The starting design was an antibody Fv, modelled against a largely helical, lysine-rich face of a bacterial GYD family protein.

Target sequence: MLYVILMNFSEQGVRTVKDTVKRAKAFRAMAKKDFKSEVKDLFWTLGAYDVMALVEAPDEPTVTALALSLAAKGNVKTQTLRAIDEKEMSGILRKIK

Starting heavy and light chains: VH: QVQLQESGPGLVKPSETLSLTCTVSGSSISIDDFHWVRQPPGKGLEGLGVIGAFLPTVYNSALMSRVTISKDNSKSQVSLKMSSLTAADTAVYYCARSQIGTPMEVWGQGTTVTVSS VL: DIQMTQSPSSLSASLGDRVTISCSASQGIDFLLNWYQQKPDGTVKLLIYYTDLLQSGVPSRFSGSGSGTDYTLTISSLQPEDIATYYCQQDLSNSVTFGGGTKLEIK

Structure prediction before any mutation:
């Protein structure tokens, strides 16, 4: 299943922002090794959020554990969204009465 | 400062069971993963298995019938048991720690095990 | 299991030389490749993790690169303390496997 993880740097995260690319690589590794998950894309973004990651994870408890493990390192605060692609949305639309 | 120390018998007879202990100081081990790695004389490093807080224990497929790894969080100890020893099991045995999302960043100094009649 | 092939098995170089050690996996390992240094006394230390990330306290003359199945460790200017055996290790599978090692000596 597909998820969007939105992130904002904590005060610690912004003070050590020179490590942000290194931290992103460690996040990709953690997702794959420990959570059977894949970071499909990751971007540093302008505006309301600092980082966005598109993540494929097996289920909601797993992506929740991944996001909390990331947040526990103290560099970001996260908000996780369940992403619904065009194909899945087409199937959902067939269920509308 | 986290330190790992392996301990156990230096000499063991063929067909017996090896028991090794890795004692961890300077940190709680409850959320960490621990590896056992060995090195036969003149050869390279060989992973034996990993035990973790959030992962199922995984063993080297060639050895999995003979190897058991366990963790005692209250004693800060990680244990290796290996049955049916042969001379090929003569090696230096290391324990190593990884945290979530990290590789094996802290290693013990190793303990030498000789399997001989 | 994922097989790791490391070359050369031994290498002799002069102080100040650029040294390159290669590591190849039997399947793609998606940047999850670590490098370790084993000193002659048997002490093992992590040098590089996840292809190119330097472990804290490791000199900047060490670097890593690669993708897919093929990875390299580079020492930009060989120093006397770099006498060691170097191992690559795949980290994609929790059943970790190591390369055969590269023994580095100084001429």
């Amino acid at each position: 299943m597909l998820y969007v993880i939105l992130m904002n740097f904590s005060e610690q995260g912004v003070r050590t922002v020179k490590d942000t690319v290194k931290r992103a690589k460690a996040f990709r590794a953690m997702a794959k090794k420990d959570f059977k998950s894949e970071v499909k894309d990751l971007f540093w973004t302008l505006g309301a959020y600092d980082v966005m990651a598109l993540v494929e994870a097996p289920d909601e408890p797993t992506v929740t554990a991944l996001a909390l493990s990331l947040a526990a390192k103290g560099n970001v605060k996260t908000q996780t969204l369940r992403a619904i692609d065009e194909k899945e949305m087409s199937g959902i639309l067939r269920k509308i009465k | 400062q986290v330190q790992l120390q392996e301990s156990g018998p230096g000499l063991v007879k063929p067909s017996e069971t090896l028991s090794l202990t890795c004692t961890v100081s300077g940190s709680s081990i409850s959320i960490d993963d621990f590896h056992w790695v060995r090195q036969p004389p003149g050869k390279g490093l060989e992973g034996l298995g990993v035990i973790g807080a959030f992962l199922p224990t995984v063993y080297n497929s060639a050895l999995m019938s003979r190897v058991t790894i366990s963790k005692d969080n209250s004693k800060s100890q990680v244990s290796l048991k290996m049955s049916s020893l042969t001379a090929a099991d003569t090696a230096v045995y290391y324990c190593a720690r990884s945290q979530i999302g990290t590789p094996m960043e802290v290693w013990g100094q190793g303990t030498t095990v000789t399997v001989s009649s | 299991d994922i097989q790791m092939t490391q070359s050369p098995s031994s290498l002799s170089a002069s102080l100040g030389d650029r040294v390159t050690i290669s590591c190849s996996a039997s399947q793609g390992i998606d940047f999850l490749l670590n490098w370790y240094q084993q000193k002659p006394d048997g002490t093992v230390k992590l040098l590089i993790y996840y292809t190119d990330l330097l472990q804290s306290g490791v000199p900047s003359r060490f670097s890593g690169s690669g993708s897919g199945t093929d990875y390299t460790l580079t020492i930009s200017s060989l120093q006397p303390e770099d006498i060691a055996t170097y191992y690559c290790q795949q980290d994609l599978s929790n059943s970790v496997t190591f390369g055969g090692g590269t023994k580095l000596e100084i001429k």

Numbering runs sequentially along each chain, and binder residues are marked heavy or light. The light chain lay along the target helix from K22 to K33, with leucines and aromatic rings against its surface and aspartates paired with its lysines. The heavy chain sat around target M30, K33, D34 and K73. All structures and outcomes here were computed, with each effect judged by comparing predicted interfaces, and none was measured. Each design was built on the baseline, the best design up to that point.

## Design 1

Light L32Y and light Y50P sent computed binding sharply down. Light L32 had rested on target A29, K32 and K33, while light Y50 covered A26 and A29 and made a backbone hydrogen bond with K25. No reliable pose emerged. A larger ring at 32 may have crowded the helix, or proline may have distorted its loop.

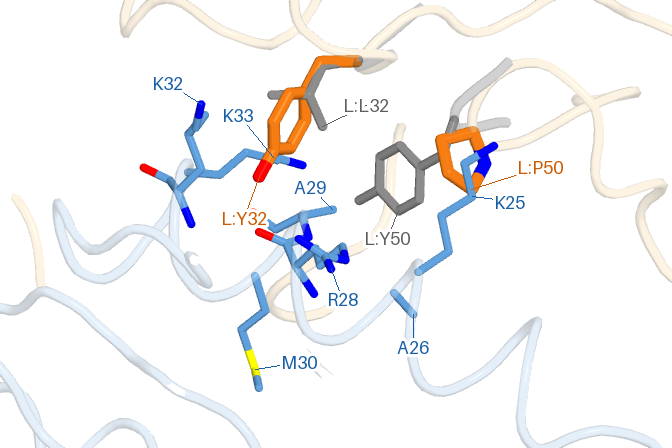
Light L32Y and Y50P, overlaid on the earlier pose near target K25, A29, K32 and K33, with old side chains gray, new ones orange and target residues blue. In every panel, a dashed line is a polar contact in that particular model; some don't hold up in repeat predictions, and the text doesn't count them.

## Design 2

With heavy I100L and heavy T102E, computed binding went up. Leucine kept the contact with target M30 and the backbone hydrogen bond to K73, and also reached D34 and F35. Glutamate kept the backbone bond to target K33 and added a salt bridge with K73. Better packing, charge pairing or both probably outweighed the loss of light L54's backbone bond to target K22. This became the baseline.

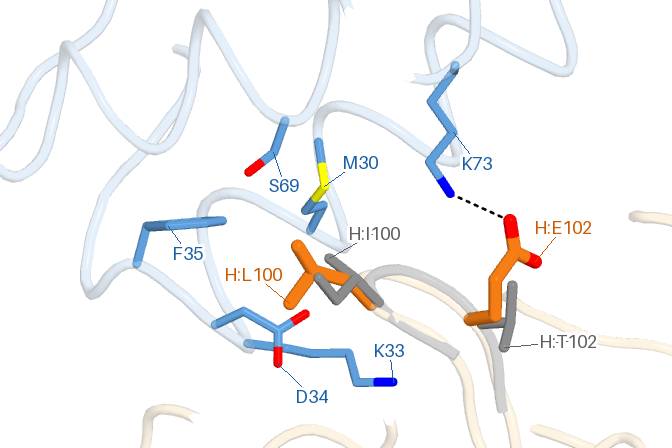
Heavy I100L and T102E beside target M30, K33, D34, F35 and K73.

## Design 3

Heavy L100G with light D52I brought a steep fall in computed binding. Glycine removed the side chain lying on target M30, D34 and F35, and isoleucine removed the charge paired with K25. The complex could not be placed confidently, and either loss might explain that.

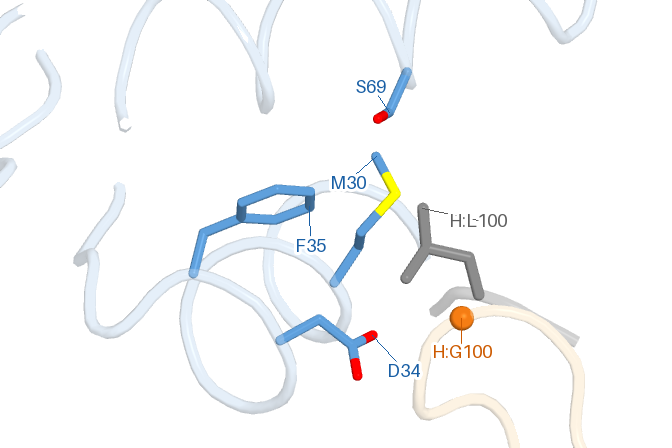
Heavy L100G, overlaid on the earlier pose near target M30, D34 and F35.

## Design 4

Light D52M and light L53F were tried next, and computed binding went far down, with no dependable pose. Methionine could not replace the aspartate's salt bridge with target K25. Phenylalanine also put a rigid ring where leucine had fitted against target K22 and K25, so charge and shape were both suspects.

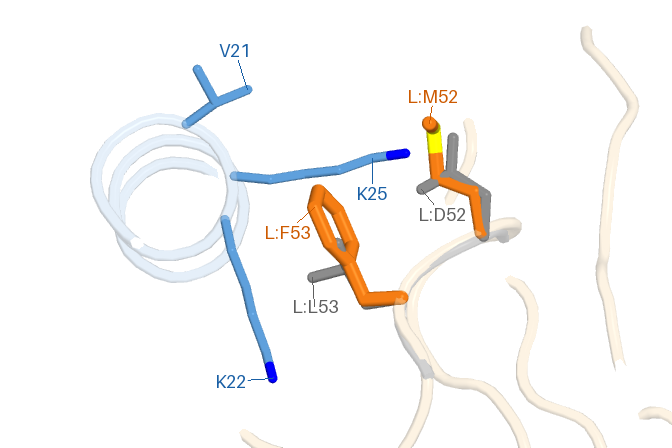
Light D52M and L53F, overlaid on the earlier pose by target K22 and K25.

## Design 5

After heavy G101P and heavy E102N, computed binding went down. Proline touched target A26 but lacked the backbone bond glycine had made with D34. Asparagine held neither of glutamate's links, to target K33 and K73. Proline has no backbone NH and restricts a loop's shape, so it may have pulled this stretch out of position.

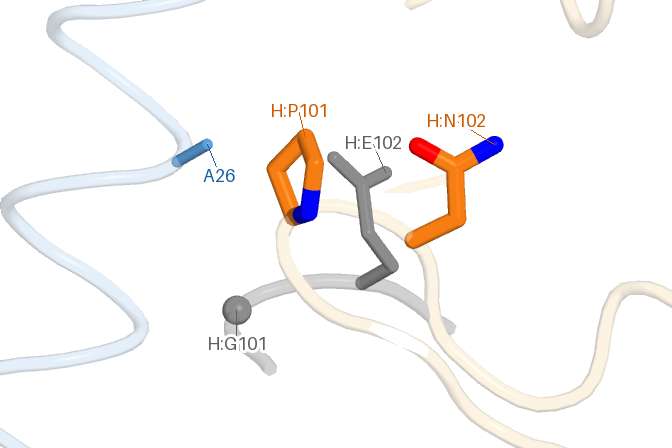
Heavy G101P and E102N near target A26, with the old binder overlaid on the new pose.

## Design 6

Combining heavy P103M, light D30M and light Y49W drove computed binding far down, leaving the pose uncertain. Light D30 had formed a salt bridge with target K32, which methionine could not do. Heavy P103 had no stable target contact and light Y49, in the framework, only grazed K22, though either might have supported the binding loops.

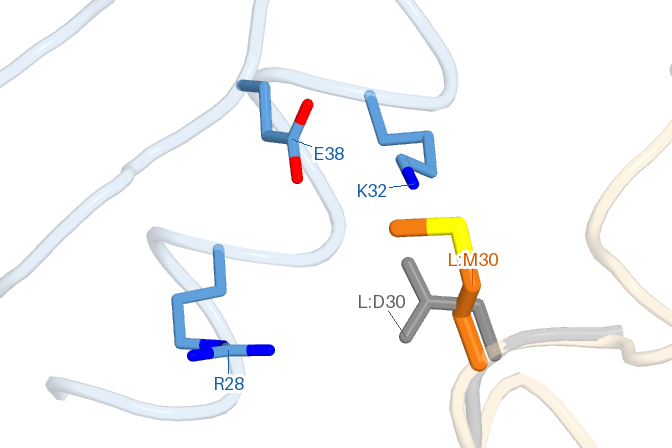
Light D30M, overlaid on the earlier pose near target R28, K32 and E38.

## Design 7

Light D52L plus light L92M took computed binding steeply down. Leucine gave up the salt bridge with target K25, and methionine replaced a leucine resting on K32. No convincing pose formed. The loss of the light 52 charge was becoming a pattern, though always alongside another change.

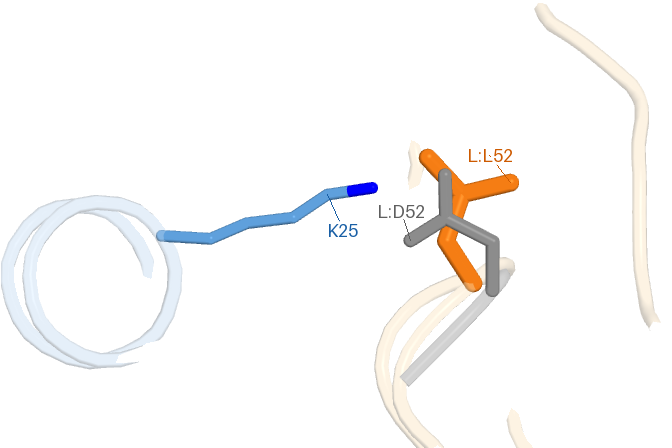
Light D52L, overlaid on the earlier pose beside target K25.

## Design 8

Under heavy D33N and light L32F, computed binding dropped a long way. Asparagine replaced a like-charge encounter with target D34 by a hydrogen bond, and heavy F54 and L55 gained contacts with target F35 and K36. However, the new phenylalanine kept only target A29, losing K32 and K33. Light D30 also stopped packing against K32, and light F31 left K25 and A29. The weakened light-chain fit seemed the likelier cause.

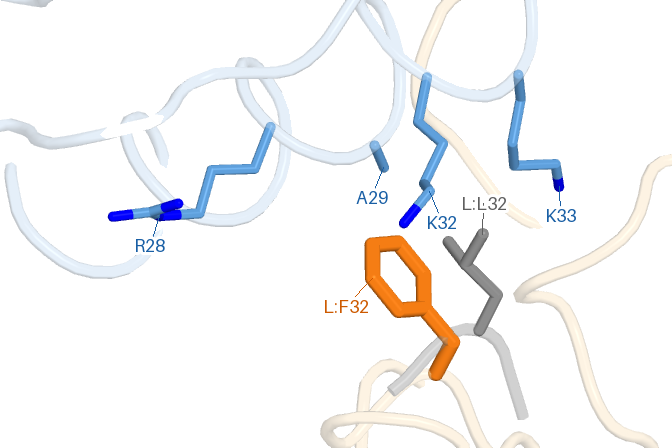
Light L32F among target R28, A29, K32 and K33.

## Design 9

Light D30N and light D91G moved computed binding sharply down. These aspartates had paired with target K32 and K33 respectively, and both charges were now gone, along with the whole side chain at 91. The pose was unreliable, plausibly because these neighboring lysines lost their partners together.

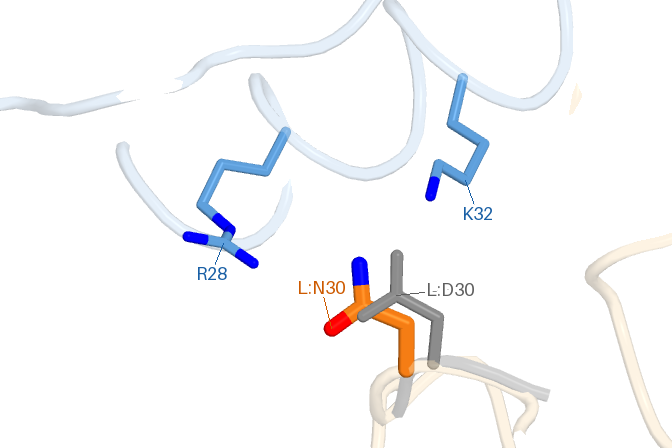
Light D30N, overlaid on the earlier pose near target R28 and K32.

## Design 10

Heavy D33N returned, this time with light T51Q, and computed binding rose. Asparagine again hydrogen-bonded to target D34, and heavy F54 settled on F35, while light D30 stopped packing against K32. Light 51 only brushed target K25 before and after. Relief of repulsion at D34 was the most natural explanation, although the changes were not separated. Both entered the baseline.

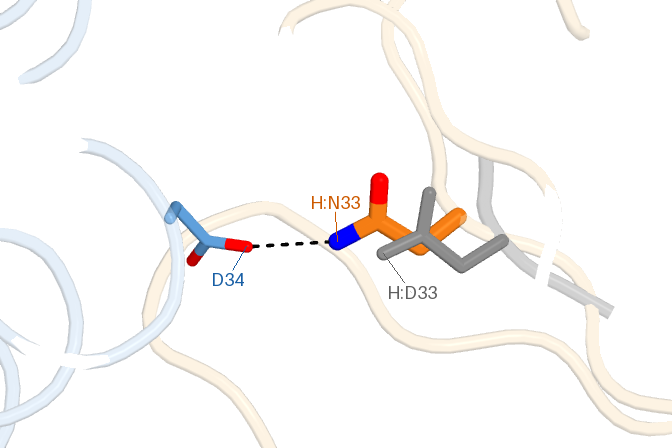
Heavy D33N next to target D34.

## Design 11

Heavy L100A, heavy G101P and light D91P together sent computed binding far down, and no trustworthy pose remained. Alanine offered little to cover target M30, D34 and F35. The prolines replaced the glycine bonded to target D34 and the aspartate paired with K33. With several anchors disturbed, no single change could be blamed.

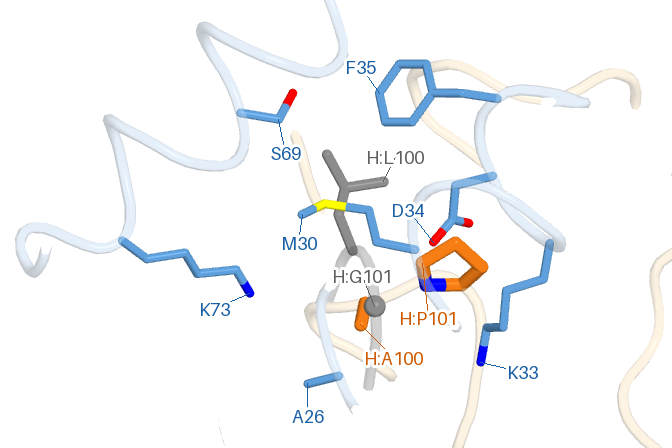
Heavy L100A and G101P, overlaid on the earlier pose near target M30, D34, F35 and K73.

## Design 12

Heavy F54I and heavy L100Q made computed binding go down. Isoleucine still touched target F35. Glutamine kept M30 and the backbone bond to K73 and added a hydrogen bond to S69, but no longer packed against D34 or F35. Heavy N33 also lost its bond to D34. The new polar contact apparently did not repay those losses.

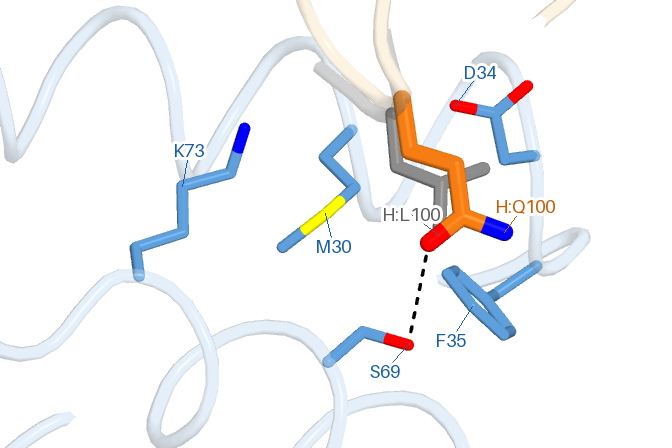
Heavy L100Q among target M30, D34, F35, S69 and K73.

## Design 13

Heavy I31S, heavy G52F and light L92Y pushed computed binding up. Tyrosine kept the packing on target K32 and added a backbone hydrogen bond to it; a flat ring suits lysine's long hydrocarbon stem. Heavy F52 only skimmed target K33 and D34, and heavy 31 had no lasting contact either way. Credit could not be divided, but the gain came despite losing the salt bridges from heavy E102 to target K73 and light D30 to K32. All three changes were carried forward.

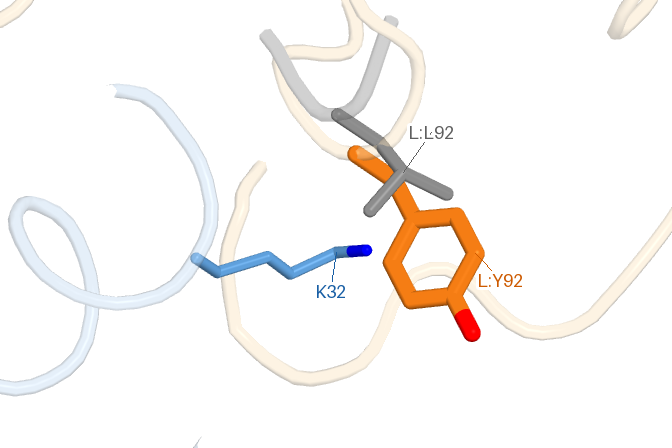
Light L92Y against target K32.

## Design 14

With heavy S98E, light L32F and light L33V, computed binding stayed about level, so the baseline stood. Glutamate, at a previously idle position, paired with target K33 but also approached the like charge of D34, effects that may have cancelled. Light 33 stayed clear of the target. Phenylalanine kept target A29 and K32 and added K33, unlike in design 8, suggesting that its fit depended on the surrounding residues.

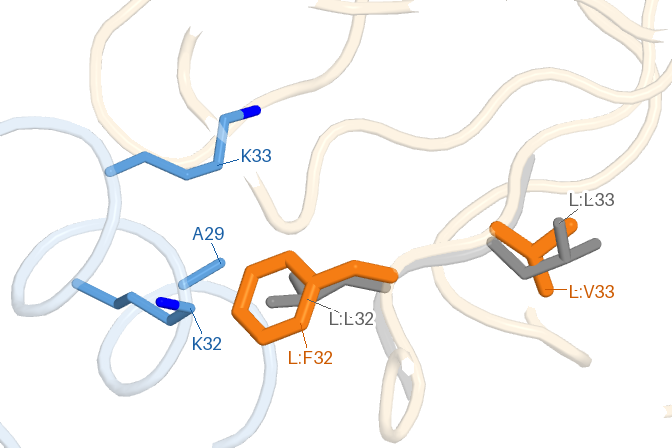
Light L32F and L33V near target A29, K32 and K33.

## Design 15

Light D30P and light D52L brought computed binding down. Light 30 had no stable target contact before or after. Leucine at 52 lost the salt bridge with target K25 and found no replacement, and light Y50 lost its backbone bond to the same lysine. This again pointed to light D52, although proline could have affected its own loop.

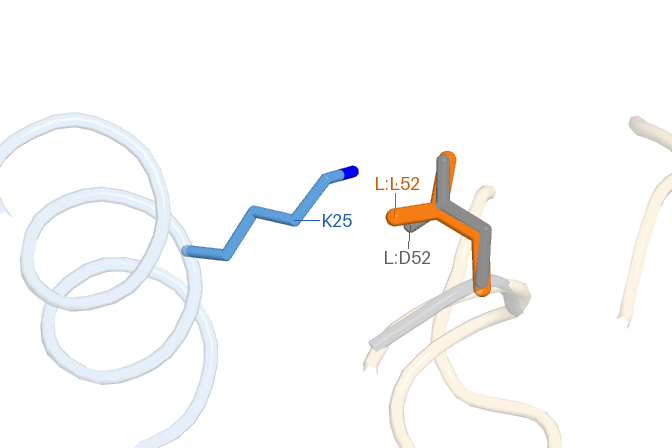
Light D52L beside target K25.

## Design 16

Following heavy N33Y, heavy F52Y and light Q51E, computed binding fell sharply. Heavy Y33 only grazed target D34, losing the hydrogen bond, and heavy Y52 made no stable contact. Heavy F54 and L55 came away from target D34, F35 and K36, perhaps displaced by the added bulk. There were gains: light E51 paired with target K25, heavy E102 with K73, and heavy L100 and light D30 packed against F35 and K32 respectively. They evidently did not compensate.

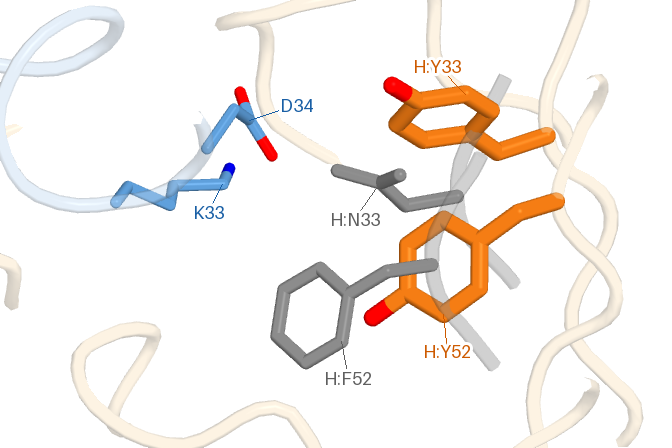
Heavy N33Y and F52Y near target K33 and D34.

## Design 17

Heavy L55M, light F31E and light L53F left computed binding down on the baseline. Methionine added target F35 to its contacts with D34 and K36, and light F53 kept K22 and K25. Glutamate paired with K25 but gave up the ring's packing across K25, R28 and A29. Light L32 also left target A29 and K32, and light Y50 lost a hydrogen bond to K33. Looser helix coverage probably outweighed new contacts from heavy L100, heavy E102 and light Y49.

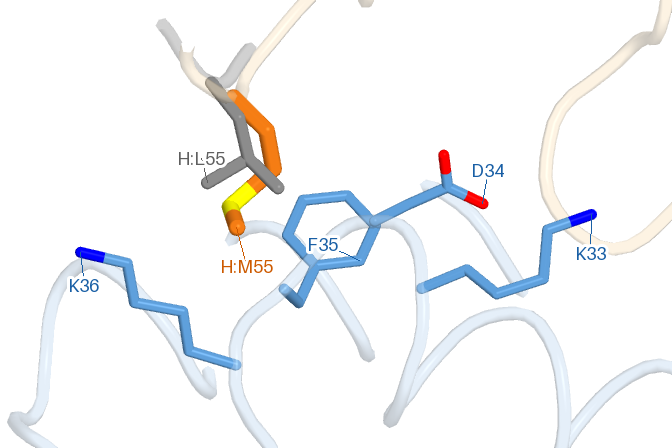
Heavy L55M beside target K33, D34, F35 and K36.

## What the predictions favored

Design 13 was the best overall, with a confidently modelled interface and computed binding far above the start. It carried heavy I31S, D33N, G52F, I100L and T102E, and light T51Q and L92Y.

Final heavy and light chains: VH: QVQLQESGPGLVKPSETLSLTCTVSGSSISSDNFHWVRQPPGKGLEGLGVIFAFLPTVYNSALMSRVTISKDNSKSQVSLKMSSLTAADTAVYYCARSQLGEPMEVWGQGTTVTVSS VL: DIQMTQSPSSLSASLGDRVTISCSASQGIDFLLNWYQQKPDGTVKLLIYYQDLLQSGVPSRFSGSGSGTDYTLTISSLQPEDIATYYCQQDYSNSVTFGGGTKLEIK

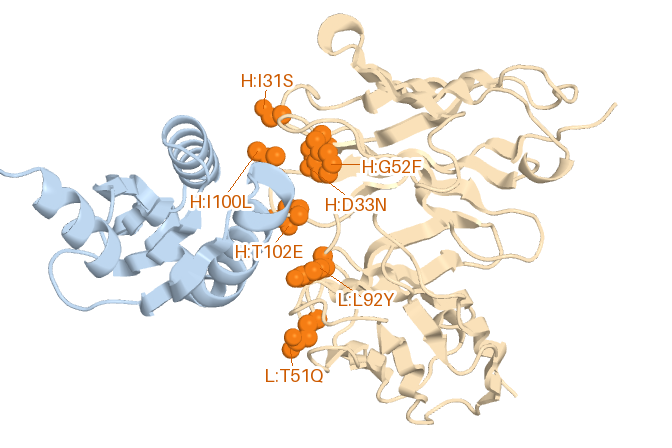
The final complex, with the target pale blue, the binder pale orange and side chains that differ from the start as orange spheres.

The predictions favored covering the target helix around A29 and the lysine stems with leucines and rings: light F31, L32, Y50, L53 and Y92. They also favored aspartates at light 52 and 91, facing target K25 and K33. Every design that removed either fared worse, though neither was changed alone.

Around target M30 and D34 through K36, they favored nonpolar side chains at heavy 54, 55 and 100, with leucine at 100, and a small, neutral hydrogen-bonding asparagine at heavy 33. Heavy L100, G101 and E102 held target K73, D34 and K33 through backbone hydrogen bonds.

The predictions argued against prolines in the contacting loops, a small or polar residue at heavy 100, bulk at heavy 33 and negative charge close to target D34. Even on this lysine-rich face, they did not favor extra salt bridges that came at the expense of close packing.